Scientist: How does a small protein grip a surface where greasy side chains lie among charges and exposed backbone? That is the problem at this site on a glycosyl transferase from Sphingobacterium.

The target is: MTRIKTYIINLEERFERRQHIIGEFKNRDEFDIKLIPAIKDSIGSWGLWLTVHKIVENANQENHPYIIICEDDHSFTDAYNKISFLNMIDSIHKYQPALLIGGASWFDVALPVKENLFWLNQFNGFQFTIIFKKFYDTILNLKFEKGRAIDYEFSSISDRNFVLFPFISIQKEFGYSDVTKRNGNEGYISRIFGRSSVKLNQLSTIARYYKI

The starting minibinder is: KLRVLLVPFPNYKSFDDPEFFKEMKKKAKKALDDYDGGDPSSNVYELDEDDIEDFAKKNKGDKKGKRVVVIIFDD

Backbone model:
């Protein structure tokens, strides 16, 4: 069985996050893990972009048909199943995908495509992202601007964004975050993924009345 | 609340058509622009949880062809 090239992005000084993500992939032999030090920048989204660009450059040179980019706050959900995941990756190729994500914290428009799969117009939720070869050149030629969010930008220039549902991936909250400005309200990240999940569940009800 | 767009697509089973998702992205952008502009001809419906199943039953099997139902949210 060919293991999936999986690049985990982590800032070297964030030890707690590194231990978390190593634990998430323990005993999951379907993944060929490479831990990639994040490129540091005063604007965190720019450092993430530079890191992703480097990873995709390598994937393009090595002619990988797809890769996984995974952030250190990714957590697998109980919906994750090795066999169904591998089967979906195989079956999605007929849609010529650019991006397949494990879970969305936000989206603007979703279309049911088949059981356990939705098309997304735009999304947030980059923590567990499959990038397909057809999208490599688009990423490598993108004129990315500092301060932009990578998931929003990638999904805006692609017409082939998909999400697995039920979500197989959510983001873990760490007690300190320079990104999250919560008013002491714990569970915020869990709630935004839950809100997105409720909406896709409702859309699944509608989809039963159409042959998809 | 759930915001639903009814899209008249004659060939729903053509998801593997390279033009399908390109056209869907254009329709999504137009629907969002029309909805944000308050256009009364917008095909966006707001549904409560209790209305979803009845809405789906009422709008299945359109005489104009196959339909694709999507969710649109303003955030």

Colleague: It has to cover the greasy parts while giving buried polar groups a partner. All structures and binding effects here are computed, with no experimental test behind them. Residues numbered up to 75 are the binder's, and all higher numbers are the target's. Each design is compared with the current lead, initially the starting binder, and its edits are kept only if it wins.

Scientist: What comes of L6->G + P18->I + K57->R?

Colleague: Predicted affinity decreases. In the first helix, I18 keeps the backbone hydrogen bond to R160 and adds contact with Q96, while R57 lies against Y209 as lysine did. Glycine loses a faint contact with Y210 and may loosen the first strand.

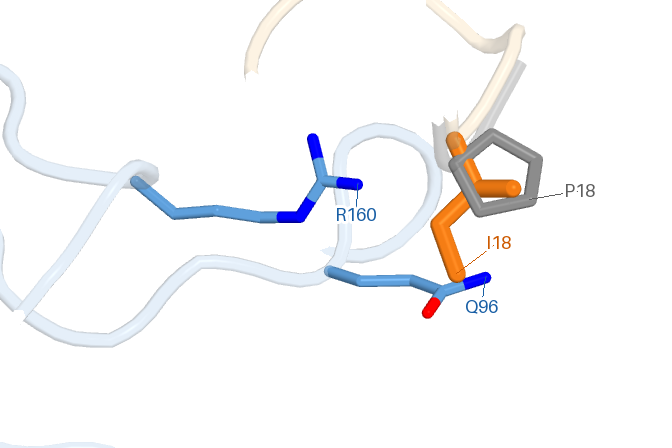
P18->I near Q96 and R160, with the old side chain gray, the new one orange and target residues blue. Here and below, any dashes link polar atoms that lie close in one sampled model; a bond that most other predictions lack is treated as absent in the text.

Scientist: And V7->M + F15->K + D16->E?

Colleague: This design outperforms the start in silico and becomes the current lead. Loop residue K15 retains phenylalanine's contacts with Y95 and V113, loses I212, and adds hydrogen bonds to the backbone of P112 and V113. The longer E16 reaches K94 for a salt bridge, and its backbone bonds to Q96. Position 7 has no lasting target contact either way. The new polar pairings plausibly help, though no edit is isolated.

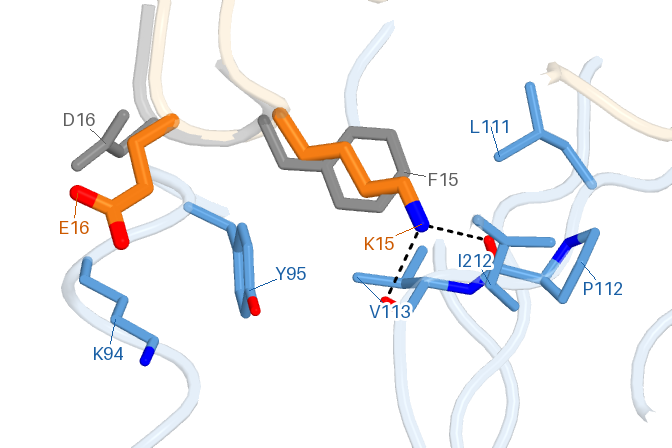
F15->K and D16->E beside the target's K94, Y95, P112 and V113.

Scientist: Next is F21->Y + A28->I + S41->Y.

Colleague: It underperforms in silico. In the first helix, Y21 keeps W119 and F162 but trades V113 for D159 and R160, and I28 reaches V109 and W119. Loop position 41 stays off the target. Meanwhile the first strand loses Q202, I206 and Y210, which may outweigh the gains.

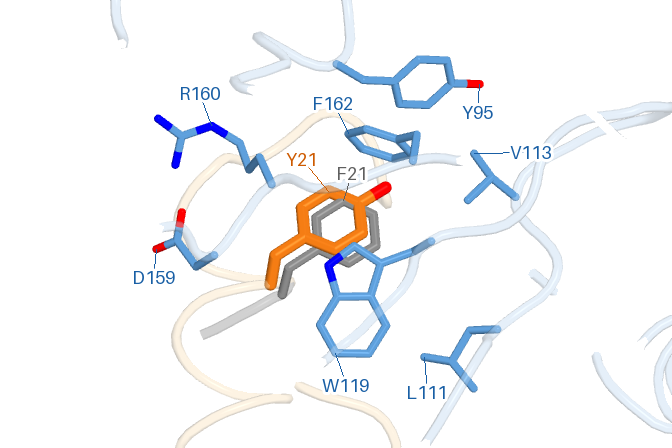
F21->Y among the target's V113, W119, D159, R160 and F162.

Scientist: What about K25->R + I52->L + F73->L?

Colleague: Predicted affinity decreases, although R25 adds hydrogen bonds to N121 and the backbone of S155, S156 and S158. L52 keeps the same partners. In the third strand, L73 meets F107 and K199 instead of V109, while I72 loses F107. That suggests the strand slips along the target, possibly at a cost.

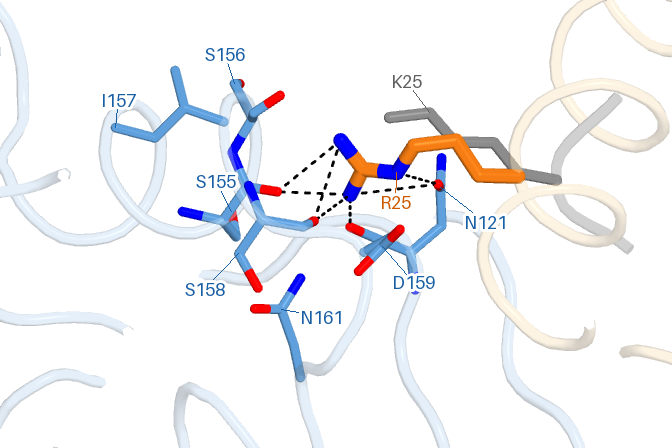
K25->R near the target's N121, S155, S156 and S158.

Scientist: How does F21->L + K22->N + K60->W fare?

Colleague: Predicted affinity decreases sharply. L21 keeps the ring's partners and adds L111, and W60 adds Y210 alongside Y209. But N22 loses lysine's contact with the acidic D159, and K15 loses Y95 and its bond to V113. Leucine may also fill this aromatic patch less well.

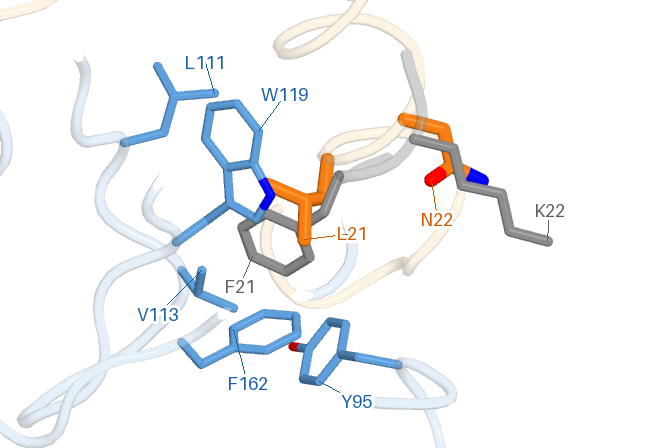
F21->L and K22->N with the target's V113, W119 and F162, the old binder overlaid on the new pose.

Scientist: Consider E16->M + I72->P + F73->W.

Colleague: It underperforms badly in silico. Uncharged M16 gives up the K94 salt bridge. In the third strand, P72 loses the backbone hydrogen bond to A110 and the contact with L203, and W73 leaves V109 for a backbone bond to K199. Proline has no amide hydrogen to donate, so it likely disrupts strand pairing.

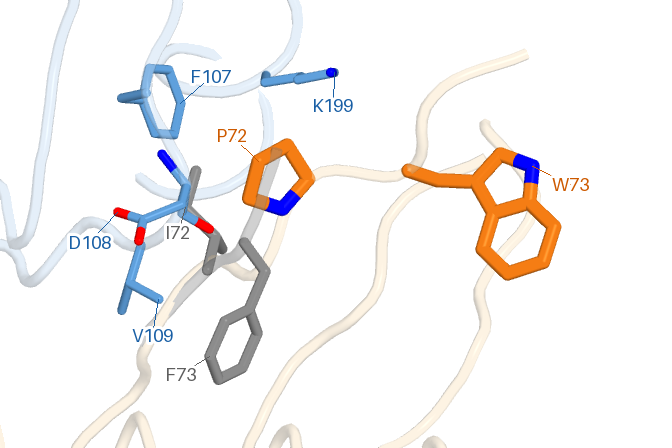
I72->P and F73->W near the target's F107, D108, V109 and K199, the old binder overlaid on the new pose.

Scientist: What happens with K15->F + E53->F + V68->E?

Colleague: The design underperforms the current lead in silico. F15 gains L111 but cannot bond to the target backbone as lysine does. F53, in the second helix, still meets Y209 but loses the hydrogen bond. E68 only grazes Y210 and loses valine's backbone pairing with K211. Each edit removes a polar link, which may add up.

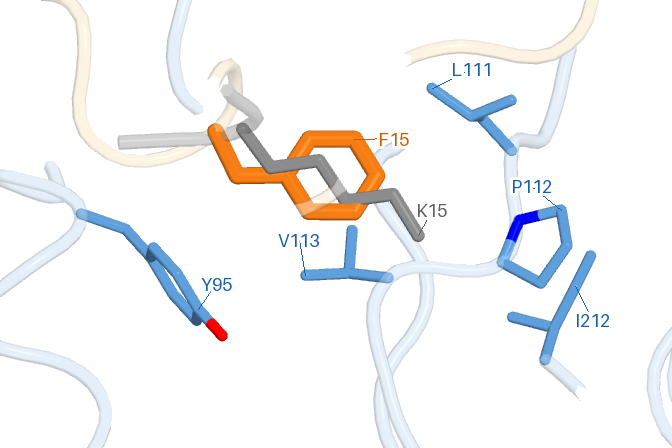
K15->F beside the target's Y95, L111, P112 and V113.

Scientist: And E53->M + D74->Y + D75->A?

Colleague: Here predicted affinity decreases. M53 touches Y209 without hydrogen bonding. The terminal aspartates had formed salt bridges with R195 and K199, and D74 also bonded to W106 and D108. Neither replacement holds the target, suggesting that this basic corner favors an acid.

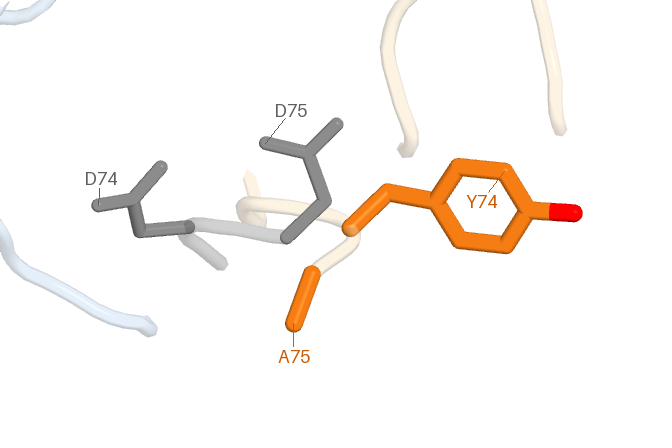
D74->Y and D75->A, the old binder overlaid on the new pose, with no target residue near enough to draw.

Scientist: Take F21->I + I71->Y + D74->Q.

Colleague: There is a large decrease in predicted affinity. I21 retains only W119, losing V113 and F162. Y71 exchanges isoleucine's fit against L111 for glancing contacts, and neutral Q74 loses the salt bridges and strand pairing. Several anchors seem to weaken together.

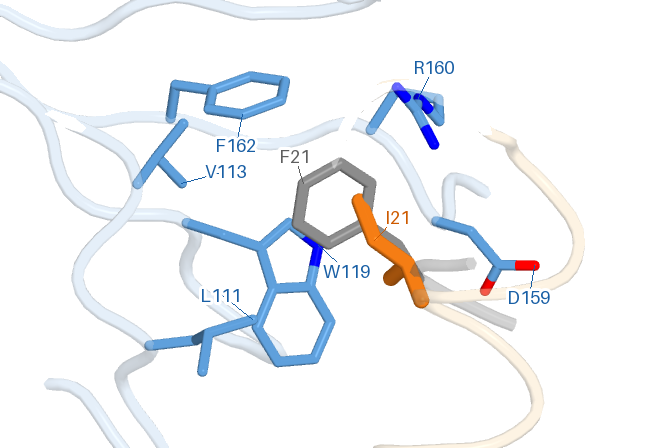
F21->I near the target's V113, W119 and F162.

Scientist: What does K25->M + K57->Q + K66->R do?

Colleague: It underperforms by a wide margin in silico. M25 keeps W119 and N121 and adds V109, Q57 still meets Y209, and loop residue R66 remains peripheral. Those contacts explain little. Losing the charge at 25 may matter, as may the loss elsewhere of V68's pairing with K211 and I71's contact with L111.

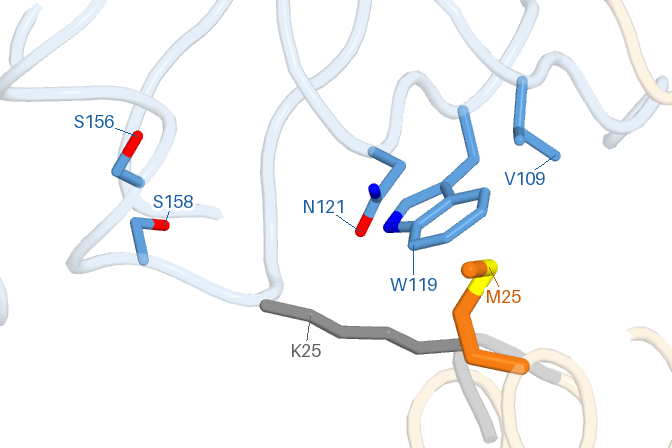
K25->M with the target's V109, W119 and N121.

Scientist: How about L2->T + E49->S + R67->V?

Colleague: Predicted affinity decreases. The smaller T2 only brushes Q202, though S49 gains a hydrogen bond there. In the loop before the third strand, V67 touches L111 and I212 but loses K211 and arginine's bond to the I212 backbone, perhaps freeing the target's tail.

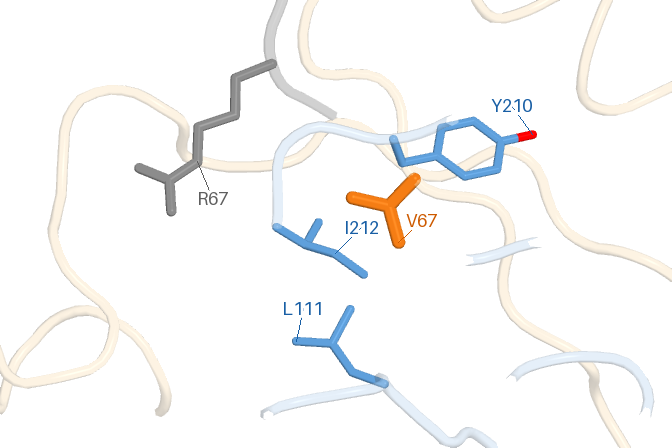
R67->V near the target's L111, Y210 and I212, the old binder overlaid on the new pose.

Scientist: And K15->M + E49->L + R67->L?

Colleague: This combination underperforms in silico. M15 adds L111 but loses the backbone bonds, L49 makes only faint contact, and L67 lets go of K211 and I212. Hydrophobic chains seem poor substitutes where the target offers backbone oxygens.

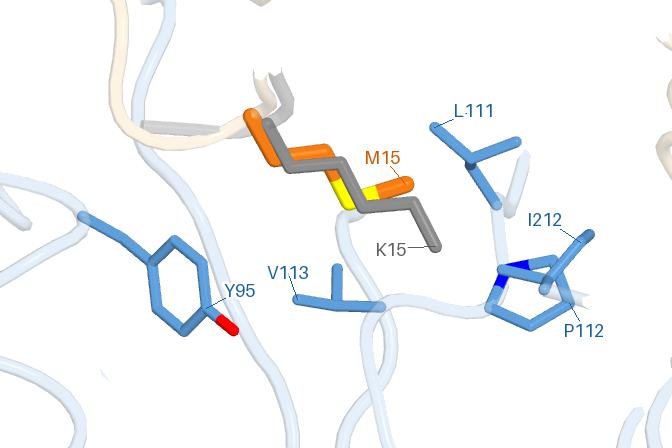
K15->M beside the target's Y95, L111, P112 and V113.

Scientist: What is the result for L6->I + K15->Q + V68->I?

Colleague: A decrease in predicted affinity. I6 loosens against Y210, and I68 gains I206 but loses pairing with K211. Q15, though polar, keeps Y95 and V113 without the backbone bonds, so lysine's reach or charge may be what counts.

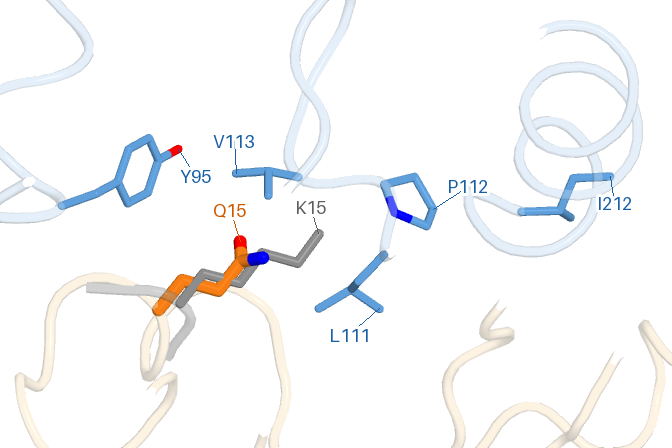
K15->Q beside the target's Y95, P112 and V113.

Scientist: Now F21->Y + K25->R + L32->R.

Colleague: Predicted affinity increases, and this becomes the current lead. All three sit on the first helix. Y21 keeps W119 and F162 and trades V113 for D159 and R160. R25 spreads its hydrogen bond donors over N121 and the backbone of S155 and S158. R32 bonds to the D108 backbone, where leucine had no lasting contact. The gain comes despite K15 losing Y95 and its V113 bond. Y21 and R25 each appeared in a losing design, so context matters, and R32 is not isolated either.

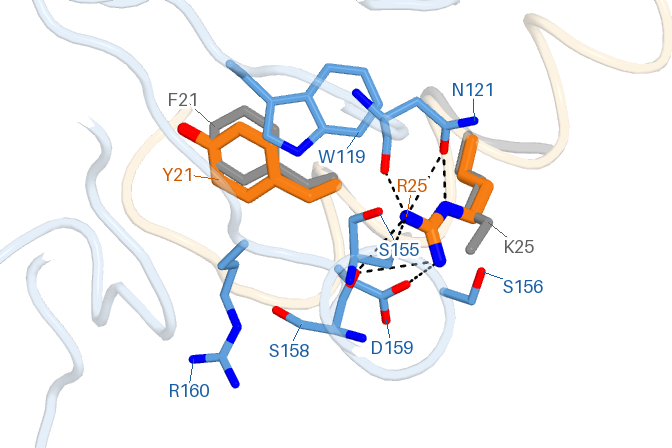
K25->R and F21->Y among the target's W119, N121, S155, S158, D159 and R160.

Scientist: What of S42->G + R67->K + V69->I?

Colleague: It underperforms the current lead in silico. Loop position 42 stays off the target, and strand position 69 still only skims L111. K67 keeps K211 and I212 but loses the backbone bond, hinting that charge alone cannot replace arginine. V70 also loses I206.

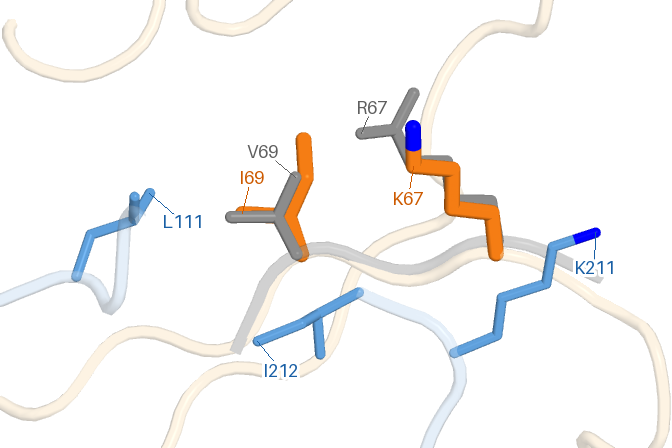
R67->K and V69->I near the target's L111, K211 and I212.

Scientist: And M24->L + A28->I + R67->K?

Colleague: Predicted affinity decreases steeply. L24 keeps W119 but loses L111, I28 adds W119, and K67 loses I212. R32 swaps its D108 backbone bond for a salt bridge, perhaps because the bulkier residue at 28 shifts the helix.

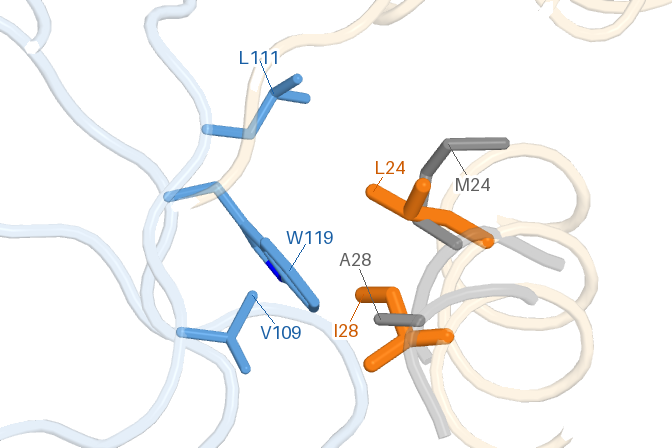
M24->L and A28->I against the target's V109, L111 and W119.

Scientist: How does A28->I + S41->Y + K66->M compare?

Colleague: In silico, it underperforms severely. I28 again adds W119 to V109, and R32 makes the same swap. Y41 and M66 hold no target residue, while K63 loses Y210 and R67 loses K211. Every design with I28 loses, which suggests crowding, although that edit never comes alone.

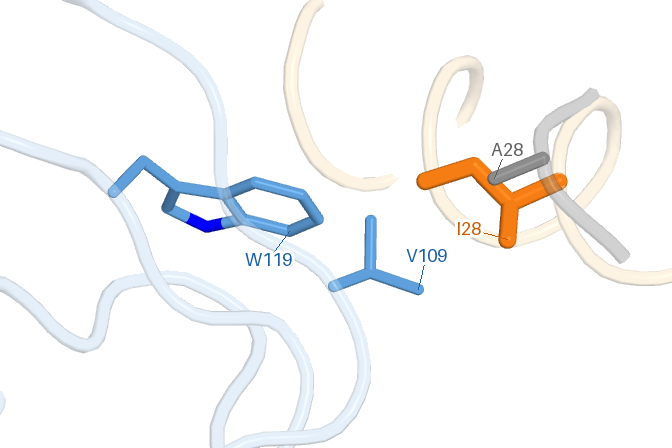
A28->I against the target's V109 and W119.

Scientist: What about P18->V + Y21->R + V70->T?

Colleague: It underperforms heavily in silico, and the binder cannot be placed reliably, so its new contacts are unknown. In the current lead, P18 meets Q96 and R160, Y21 covers W119 and F162, and V70 rests against L203 and I206. Putting charge and polarity on those last two patches is a plausible cause.

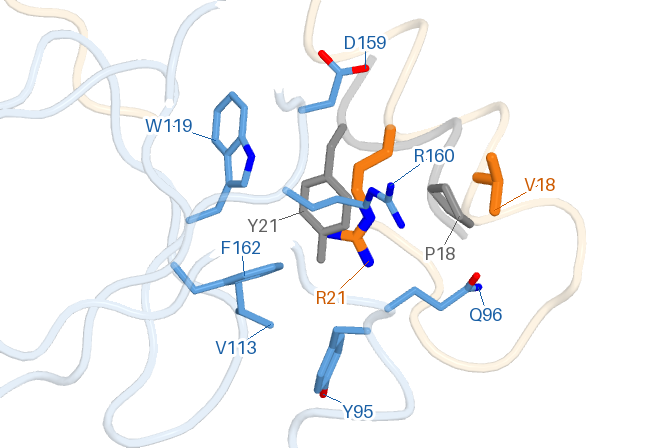
Y21->R and P18->V near the target's Q96, W119, R160 and F162, the variant overlaid on the earlier design's pose.

Scientist: Which design is best overall?

Colleague: The one carrying V7->M + F15->K + D16->E + F21->Y + K25->R + L32->R. It far outperforms the start in silico, with a confidently modeled interface.

Its sequence is: KLRVLLMPFPNYKSKEDPEFYKEMRKKAKKARDDYDGGDPSSNVYELDEDDIEDFAKKNKGDKKGKRVVVIIFDD

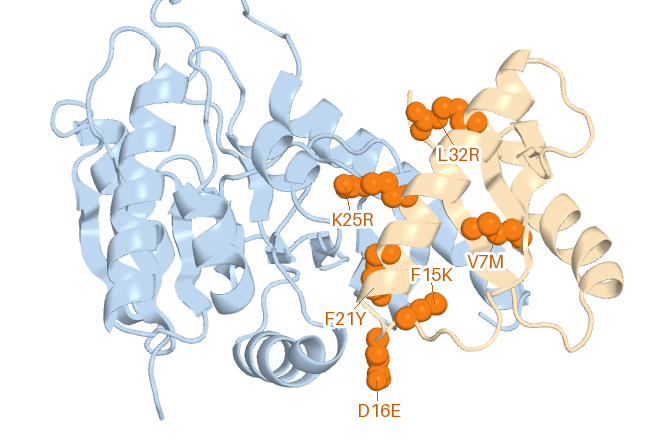
The final complex, with the target pale blue, the binder pale orange and the side chains changed from the start as orange spheres.

Scientist: So what does this target want from a binder?

Colleague: The predictions favor a hydrophobic center edged with long polar side chains. On the first helix, that means an aromatic ring at 21 against W119 and F162, methionine at 24 and a small residue at 28. The third strand pairs with the target backbone through 68, 72 and 74, with nonpolar side chains from 70 to 73. The second helix covers I206 and Y209 with I52 and A56, and bonds to Y209 through E53.

Around the edge, they favor lysine at 15 and arginine at 25, 32 and 67 for target backbone oxygens, glutamate at 16 near K94, and aspartate at 74 for R195 and K199. Since edits come in groups, each preference is an inference. The predictions argue against proline in the pairing strand, extra bulk at 28, losing the ring at 21, and trading hydrogen bonds or salt bridges for more greasy contact.